# A minibinder against the universal stress protein YxiE

The starting design was an 81-residue minibinder directed at the universal stress protein YxiE from Alphaproteobacteria. Every structure and binding effect described here was predicted by computation, not measured.

Target sequence: MADQPLYIIGVDGSACSKRAVEFCARHAQQTGAKLLLATIVHWSGFAPLSVEEAMRRPIDKQQEERVARETVLEPLVKLANDLGVEPVETYYSWGHPAHSLAHLAKERKAEMIFVGRRGHSALSDLLLGSVANSLAHISDVPVVLVP

Starting binder: MKEIRIEEIGGRKYLVINEDVVKSLPDEEIRKEIEEKLKELEKVSVIVYYLPPGSKEPEPIIVHFNKKRDVLDFLLNFFGL

Structure prediction before any mutation:
């Protein structure tokens, strides 16, 4: 229904993504929110080095998506399911992470965006992440940083 | 009072809340204090130190809001404040 909240969680293969999903899922049970787990692969990690590599890129891209779904998205869906949240939607795309997440949130009318951050100790370091800072500037919805 | 405070970090002011201690206070007093502190902020950013289940150390959750009125709804829905 149109009044059911949607939370988007930007995830990658890091341990920080697990904590972000745990935090978000525990509260989704209370708010009745749906979850969407989004993995955005940055373009620089796929730049071809040669003509031969460029010709093979479509096959490698499909395999990288499959691996990301199996190693990142599926385990995190199971984590959310174990915390009582079902169903959990997944999303995989290539692009600039902050722009892609903000665009997805606007397109899907999400109420909040959650991202984990790579934890280090000083509070000032929490503010220096380039993706999180960019996302906070361009997002129409609250951006939650989970350590 | 010290459980709900404004701290300046990197030239930006944050509303900082220690959830586990603040929960012992009356809800109306907490909400009134938060609203008064929000009037002092130009930018709406909040740090909540909460104690995850099974943990002995509080963890900072940082939220950047685009509307001040969303702060209380977030705190209620995610922390029960």
């Amino acid at each position: 229904m149109a009044d059911q909240p949607l939370y988007i969680i930007g995830v990658d293969g890091s341990a920080c993504s697990k904590r972000a999903v745990e935090f978000c899922a525990r509260h989704a049970q209370q708010t009745g929110a749906k979850l969407l787990l989004a993995t955005i692969v940055h373009w620089s990690g796929f730049a071809p080095l040669s003509v031969e590599e460029a010709m093979r890129r479509p096959i490698d891209k499909q395999q990288e998506e499959r691996v990301a779904r199996e190693t990142v998205l599926e385990p995190l869906v199971k984590l959310a399911n174990d915390l009582g949240v079902e169903p959990v939607e997944t999303y995989y795309s290539w692009g600039h992470p902050a722009h892609s997440l903000a665009h997805l949130a606007k397109e899907r009318k999400a109420e909040m965006i959650f991202v984990g951050r790579r934890g280090h100790s000083a509070l000032s370091d929490l503010l220096l992440g380039s993706v999180a800072n960019s996302l906070a500037h361009i997002s129409d919805v609250p951006v939650v940083l989970v350590p | 009072m010290k459980e709900i405070r404004i701290e300046e970090i990197g030239g930006r002011k944050y509303l900082v809340i220690n959830e586990d201690v603040v929960k012992s206070l009356p809800d109306e007093e907490i909400r009134k204090e938060i609203e008064e502190k929000l009037k002092e902020l130009e930018k709406v950013s909040v740090i909540v130190y909460y104690l995850p289940p099974g943990s002995k150390e509080p963890e900072p959750i940082i939220v950047h809001f685009n509307k001040k009125r969303d702060v209380l709804d977030f705190l209620l829905n995610f922390f029960g404040l």

The binder laid its fourth strand alongside a target strand, with backbone hydrogen bonds from I62 to target L145 and from H64 to target V143. Binder Y50, I61, F78 and F79 gathered around F23 in a target helix, while binder I9 and Y14 reached target L127.

Each variant was built on the working design, the best up to that point, and compared with it. All substitutions are in the binder.

## 1. P53A/I61A/F78Y

The predicted affinity conferred by P53A/I61A/F78Y trailed far behind that of the starting design. No reliable binding mode emerged. Loop residue P53 had only grazed target R26, but I61 had rested against target F23, V146 and P147, and F78 against target Y7, F23, H27, M112 and F114. Shrinking one hydrophobic side chain and adding a hydroxyl to another may have undermined this patch.

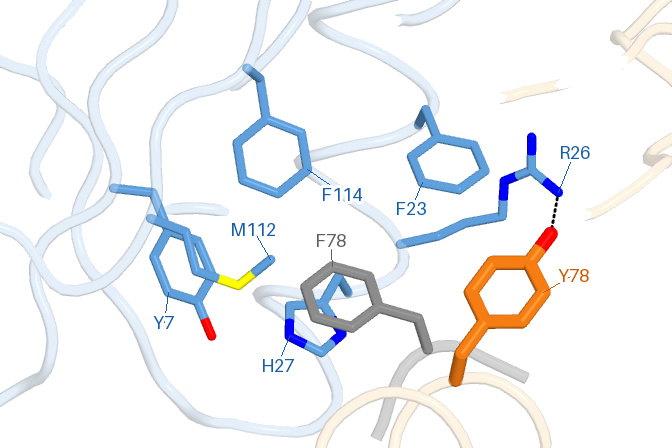
F78Y beside target F23, H27, M112 and F114, with the old side chain gray, the new one orange and target residues blue. Here and below, any dashes link polar atoms that lie close in one sampled model; the discussion ignores those that don't recur across predictions.

## 2. I61V/N66P

Carrying I61V/N66P, the binder was predicted to bind more strongly. V61 kept target F23 and P147 but released V146. Just beyond the fourth strand, P66 traded asparagine's hydrogen bond to the target D140 backbone for contact along D140, V141 and P142. Proline may also have stiffened the binder's loop, though neither substitution could be credited alone. This became the working design.

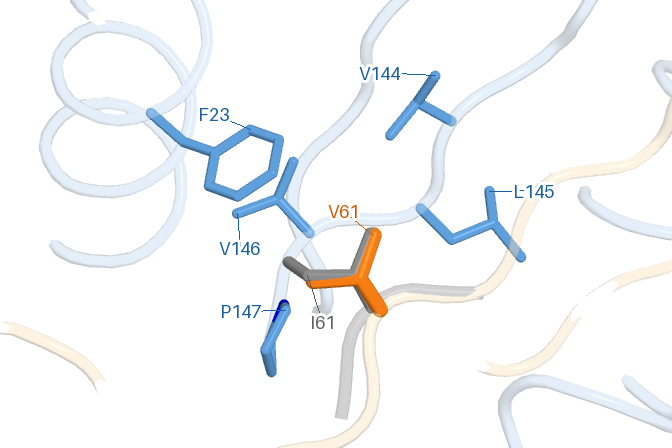
I61V near target F23, V146 and P147.

## 3. I9D/Y14H/F74Y

For this binder, I9D/Y14H/F74Y hindered predicted binding. On the first two strands, D9 and H14 both lost target L127, plausibly because polar groups make poor partners for leucine. In the third helix, Y74 kept target M112 but exchanged H27 and V144 for P142.

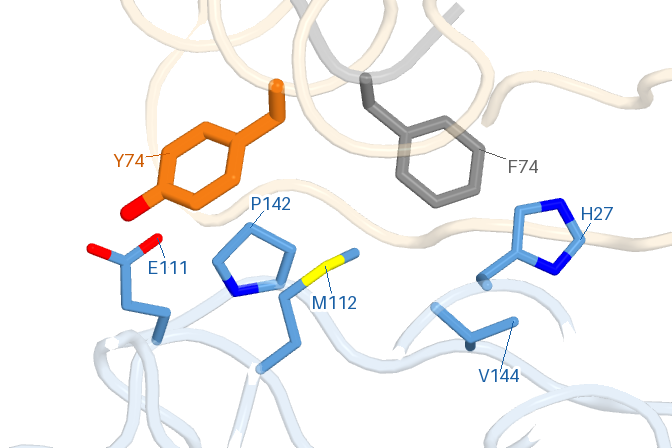
F74Y among target H27, M112, P142 and V144.

## 4. E59Q/N77M

Per the model, binding after E59Q/N77M moved neither up nor down appreciably. Q59 still met target P147, and M77 still met target T31. Neither contact seemed to need the original charge or amide. The working design was retained.

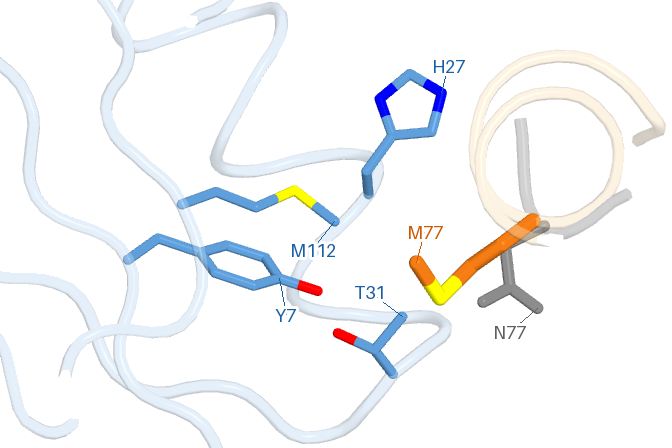
N77M near target H27 and T31.

## 5. Y50M/V63F

The computed affinity conferred by Y50M/V63F fell below that of the working design. On the third strand, Y50 had touched target F23 and P147, whereas M50 found no lasting partner. F63 met only target V144, as valine had. Losing the tyrosine's broad ring was a plausible cause, although the added bulk at 63 could have contributed.

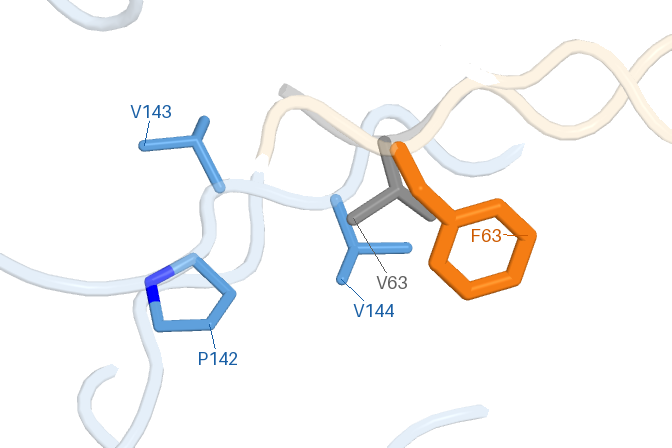
V63F beside target V144.

## 6. Y14V/P60V/I62D

With Y14V/P60V/I62D, the binder was expected to bind far more weakly. The model could not place it with confidence. Y14 had contacted target L127, and P60 had only skimmed the surface. I62 had nestled among target L123, L126 and L145, where aspartate would probably be costly to strip of water.

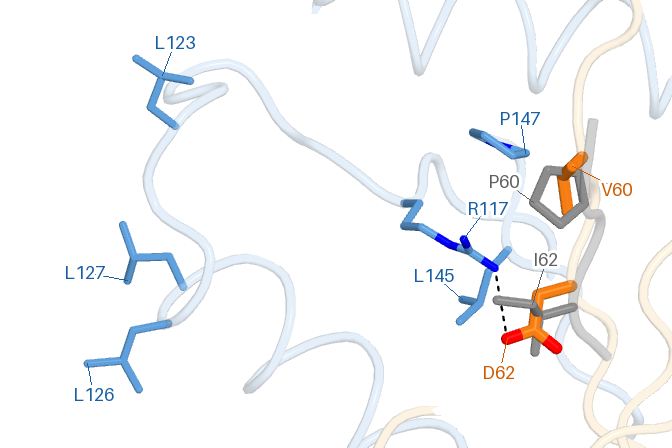
I62D and P60V near target L123, L126, L145 and P147.

## 7. I47F/V61M

I47F/V61M was essentially neutral for predicted binding. Position 47, on the third strand, had no steady partner before or after. M61 held target F23 while exchanging P147 for V144, suggesting room for different aliphatic shapes. Neither substitution was kept.

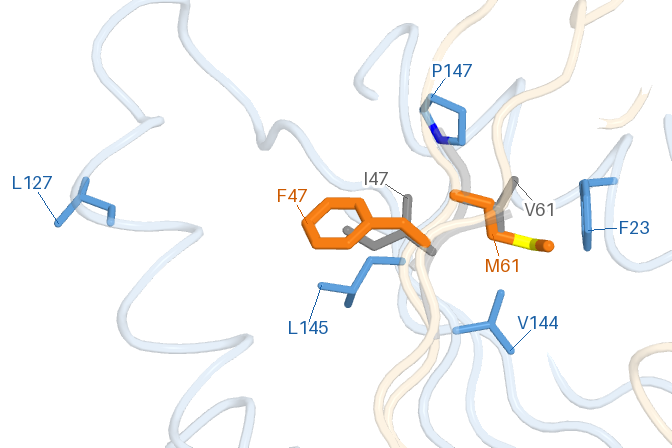
V61M and I47F, with target F23, L127, V144 and P147.

## 8. I62L/F65V

Modelled binding moved downward after I62L/F65V. L62 preserved the backbone pairing and its contacts with target L126 and L145. It lost target L123, but so had variants with unchanged predicted binding. The likelier cost lay in the loop, where the smaller V65 gave up the phenylalanine's contact with target P142.

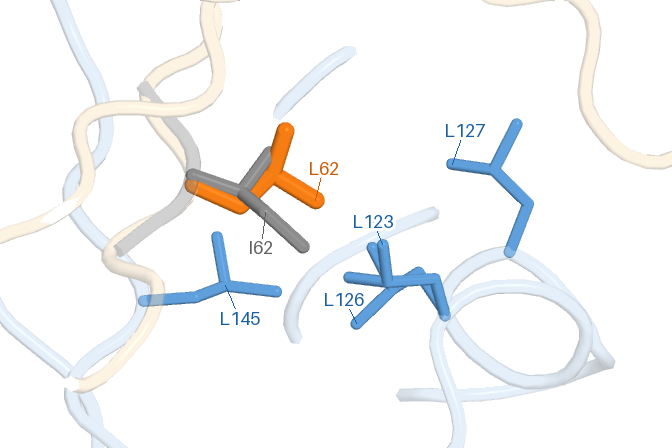
I62L among target L123, L126 and L145.

## 9. K43V/I62R/F65V

The affinity predicted for K43V/I62R/F65V lay far below that of the working design. Loop position 43 remained without a partner. R62 stayed paired with target L145 but lost L123 and L126, and brought its positive charge close to target R117. The binder shifted, with V65 touching target P142 while E59 and V61 left target P147. Repulsion and lost hydrophobic contact probably both mattered.

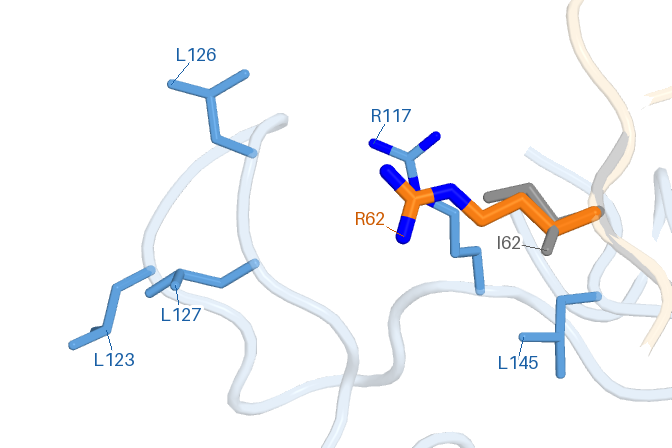
I62R near target R117, L123, L126 and L145.

## 10. Y14W/F78K

Bearing Y14W/F78K, the design was predicted to be a much weaker binder. W14 maintained the contact with target L127. K78, however, abandoned target F23 and merely brushed H27. A flexible, charged chain seemed a poor replacement for a ring at this aromatic patch.

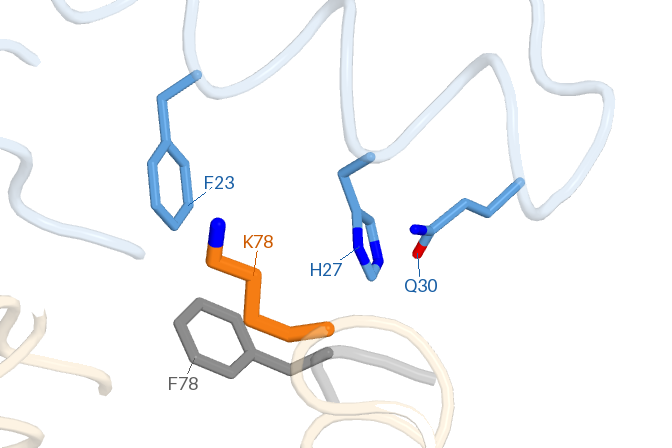
F78K near target F23, H27 and Q30.

## 11. V63I/H64V

In the model, V63I/H64V neither helped nor hindered binding appreciably. I63 still met target V144, while V64 kept target A136 and the backbone bond to V143. Both replacements are β-branched and suit a strand, but neither reached a new partner. The working design stood.

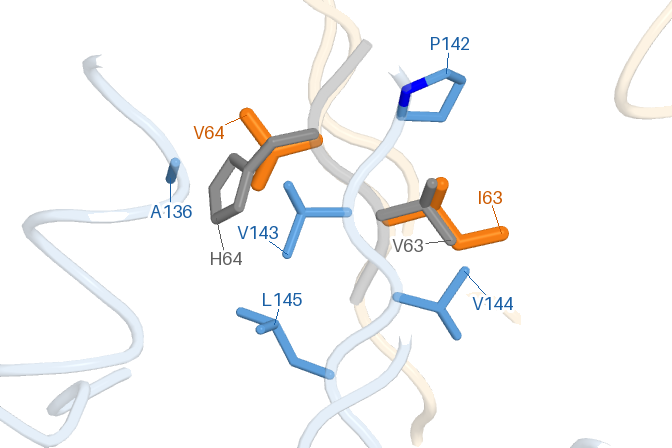
H64V and V63I near target A136, V143 and V144.

## 12. Y49H/P60A/V63I

Computed binding stayed about level after Y49H/P60A/V63I. On the third strand, H49 lost a faint contact with target L123. A60, like proline, touched the target only lightly, and I63 again met target V144. Positions 49 and 60 appeared to contribute little here, and nothing was carried forward.

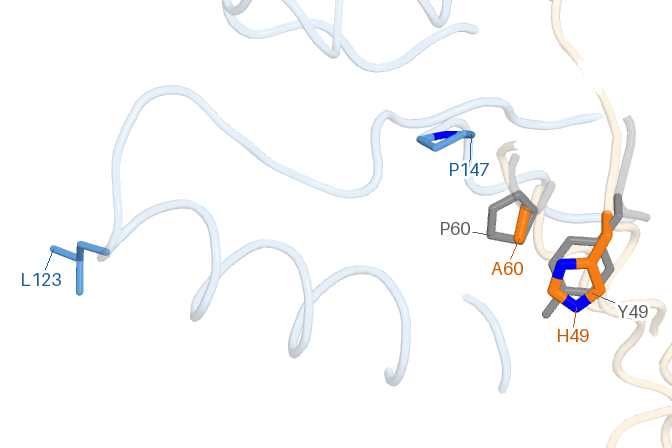
P60A and Y49H near target L123 and P147.

## 13. V63I/P66N

The predicted affinity conferred by V63I/P66N roughly equalled that of the working design. I63 retained target V144. N66 lost target P142 but stayed against D140 and V141 and formed hydrogen bonds to the backbone of S139 and V141. These bonds may have offset the loss of proline's contact. The working design kept V63 and P66.

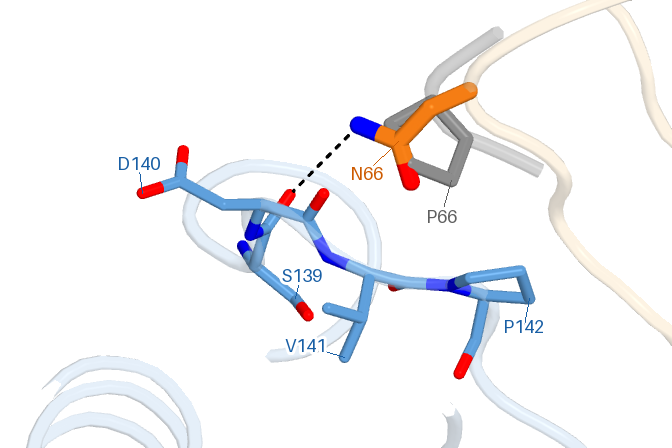
P66N beside target S139, D140, V141 and P142.

## 14. H64Y/R69K

Carrying H64Y/R69K, the binder was expected to bind more tightly. Y64 preserved the contact with target A136 and the backbone bond to V143, and also reached L145, which histidine and valine had not. Position 69, in the third helix, had no steady partner either way, so the larger ring was the likelier contributor. Both substitutions entered the working design.

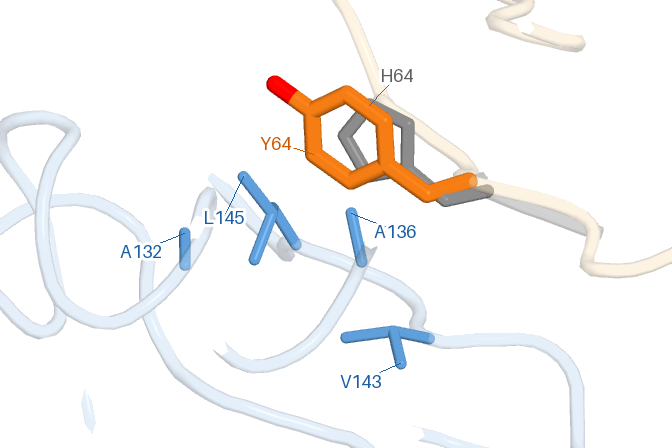
H64Y near target A136, V143 and L145.

## 15. I62E/F65Y

For this binder, I62E/F65Y severely hindered predicted binding. E62 remained against target R117 and L145, kept the backbone pairing and even formed a salt bridge with R117. Y65 still met target P142. The ion pair may not have repaid the cost of placing a charge beside leucine, but the new hydroxyl at 65 could equally have been responsible.

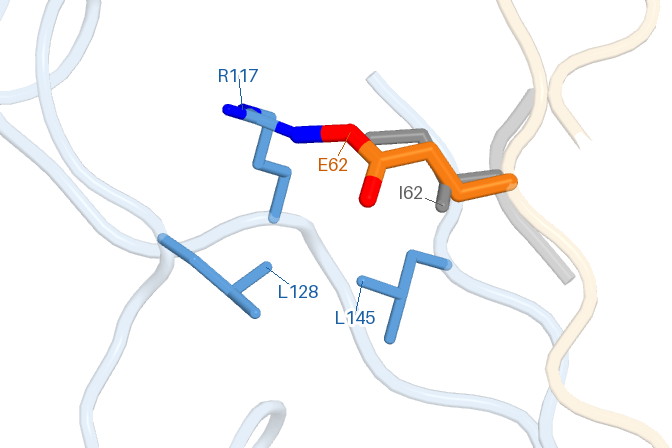
I62E near target R117, L128 and L145.

## 16. Y50L/P66R

Per the model, binding dropped steeply after Y50L/P66R. L50 scarcely reached target F23, which tyrosine had contacted. R66 formed a salt bridge with target D140 but surrendered V141 and P142. A probably exposed ion pair seemed poor compensation, and this was the second predicted decline to accompany removal of Y50.

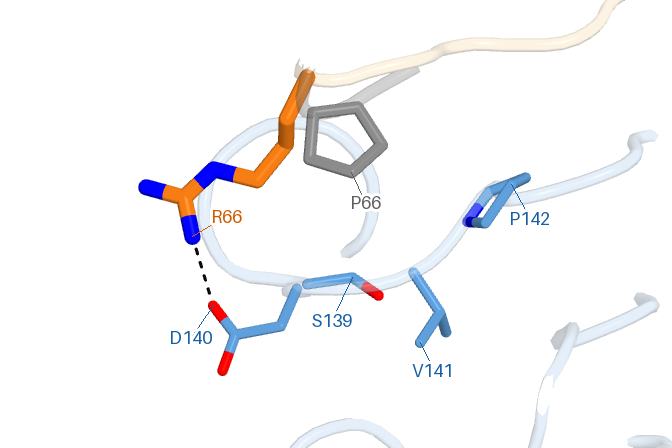
P66R beside target D140, V141 and P142.

## 17. E59I/V63I/F79Q

The computed affinity conferred by E59I/V63I/F79Q exceeded that of the working design. I59 offered target P147 a nonpolar partner in place of glutamate, and I63 stayed against target V144. Near the binder's C-terminus, Q79 kept target F23, hydrogen-bonded to its backbone and added contact with R26. Since V63I had appeared in three neutral variants, the other two substitutions were the likelier sources of the gain. All three were carried forward.

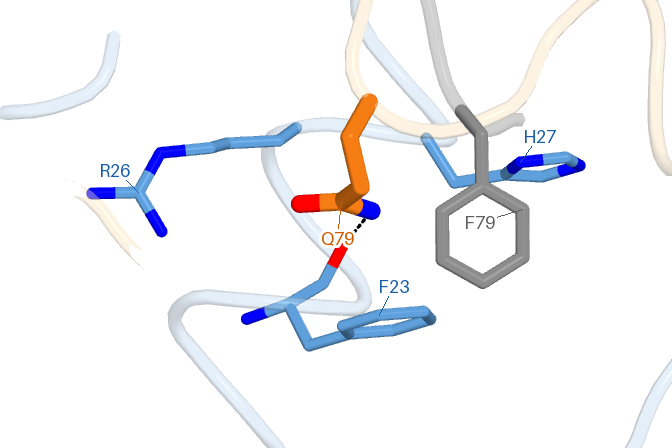
F79Q near target F23, R26 and H27, with the old binder laid onto the new pose.

## 18. E57D/F65Y

With E57D/F65Y, the design was predicted to bind far more weakly. Loop position 57 had no steady partner in either form, and Y65 still touched target P142. Elsewhere, binder I9 and I62 lost target L126, and Y49 lost target L123. The local contacts did not explain so large a decline, but F65Y had now accompanied two, suggesting that its hydroxyl was poorly tolerated.

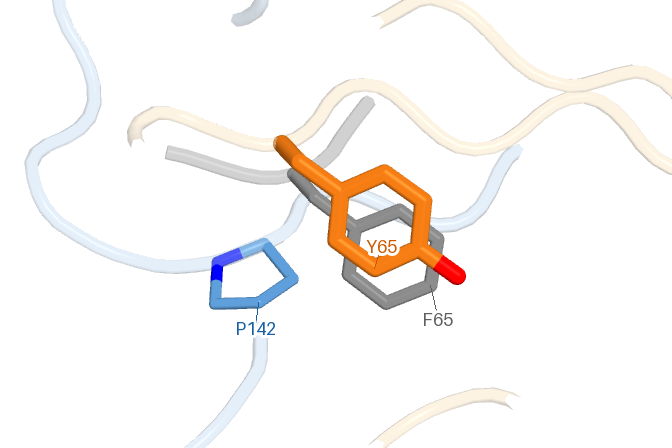
F65Y beside target P142.

## The final design

Variant 17 was the best overall, with a confidently modelled interface and far better predicted binding than the start. It carried E59I/I61V/V63I/H64Y/N66P/R69K/F79Q.

Final binder: MKEIRIEEIGGRKYLVINEDVVKSLPDEEIRKEIEEKLKELEKVSVIVYYLPPGSKEPIPVIIYFPKKKDVLDFLLNFQGL

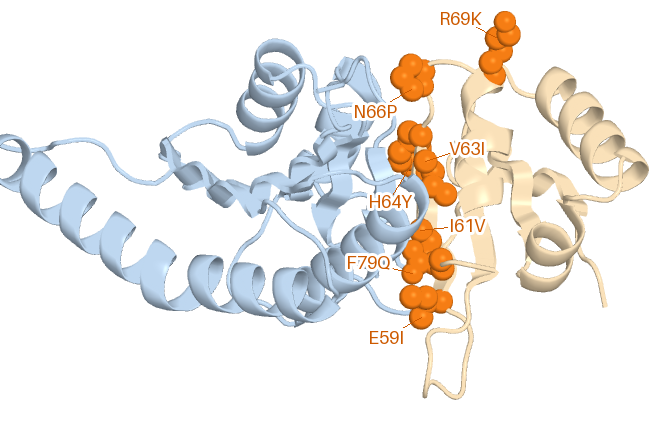
The final complex, with the target pale blue, the binder pale orange and side chains that differ from the start as orange spheres.

## What the target wants

The predictions favored a binder strand paired with target V143 and L145 and lined with uncharged, largely hydrophobic side chains. Binder position 62 did best with isoleucine among the target's leucines, and 64 with a tyrosine spanning target A136 and L145. Isoleucine suited 59, valine or methionine suited 61, and valine or isoleucine suited 63. Beyond the strand, the model favored phenylalanine at 65 against target P142, followed by proline or asparagine.

Around target F23, it favored aromatic binder residues Y50 and F78, with Q79 supplying a hydrogen bond. Nearby, binder F74 bridged target H27, M112 and V144.

Because substitutions always came in groups, these preferences remain inferences. The predictions argued against charges at binder positions 62 and 78, arginine at 66, loss of the ring at 50, and valine or tyrosine at 65. Both variants that introduced a salt bridge were predicted to bind far worse, so a nearby opposite charge was no sufficient reason to give up a nonpolar contact.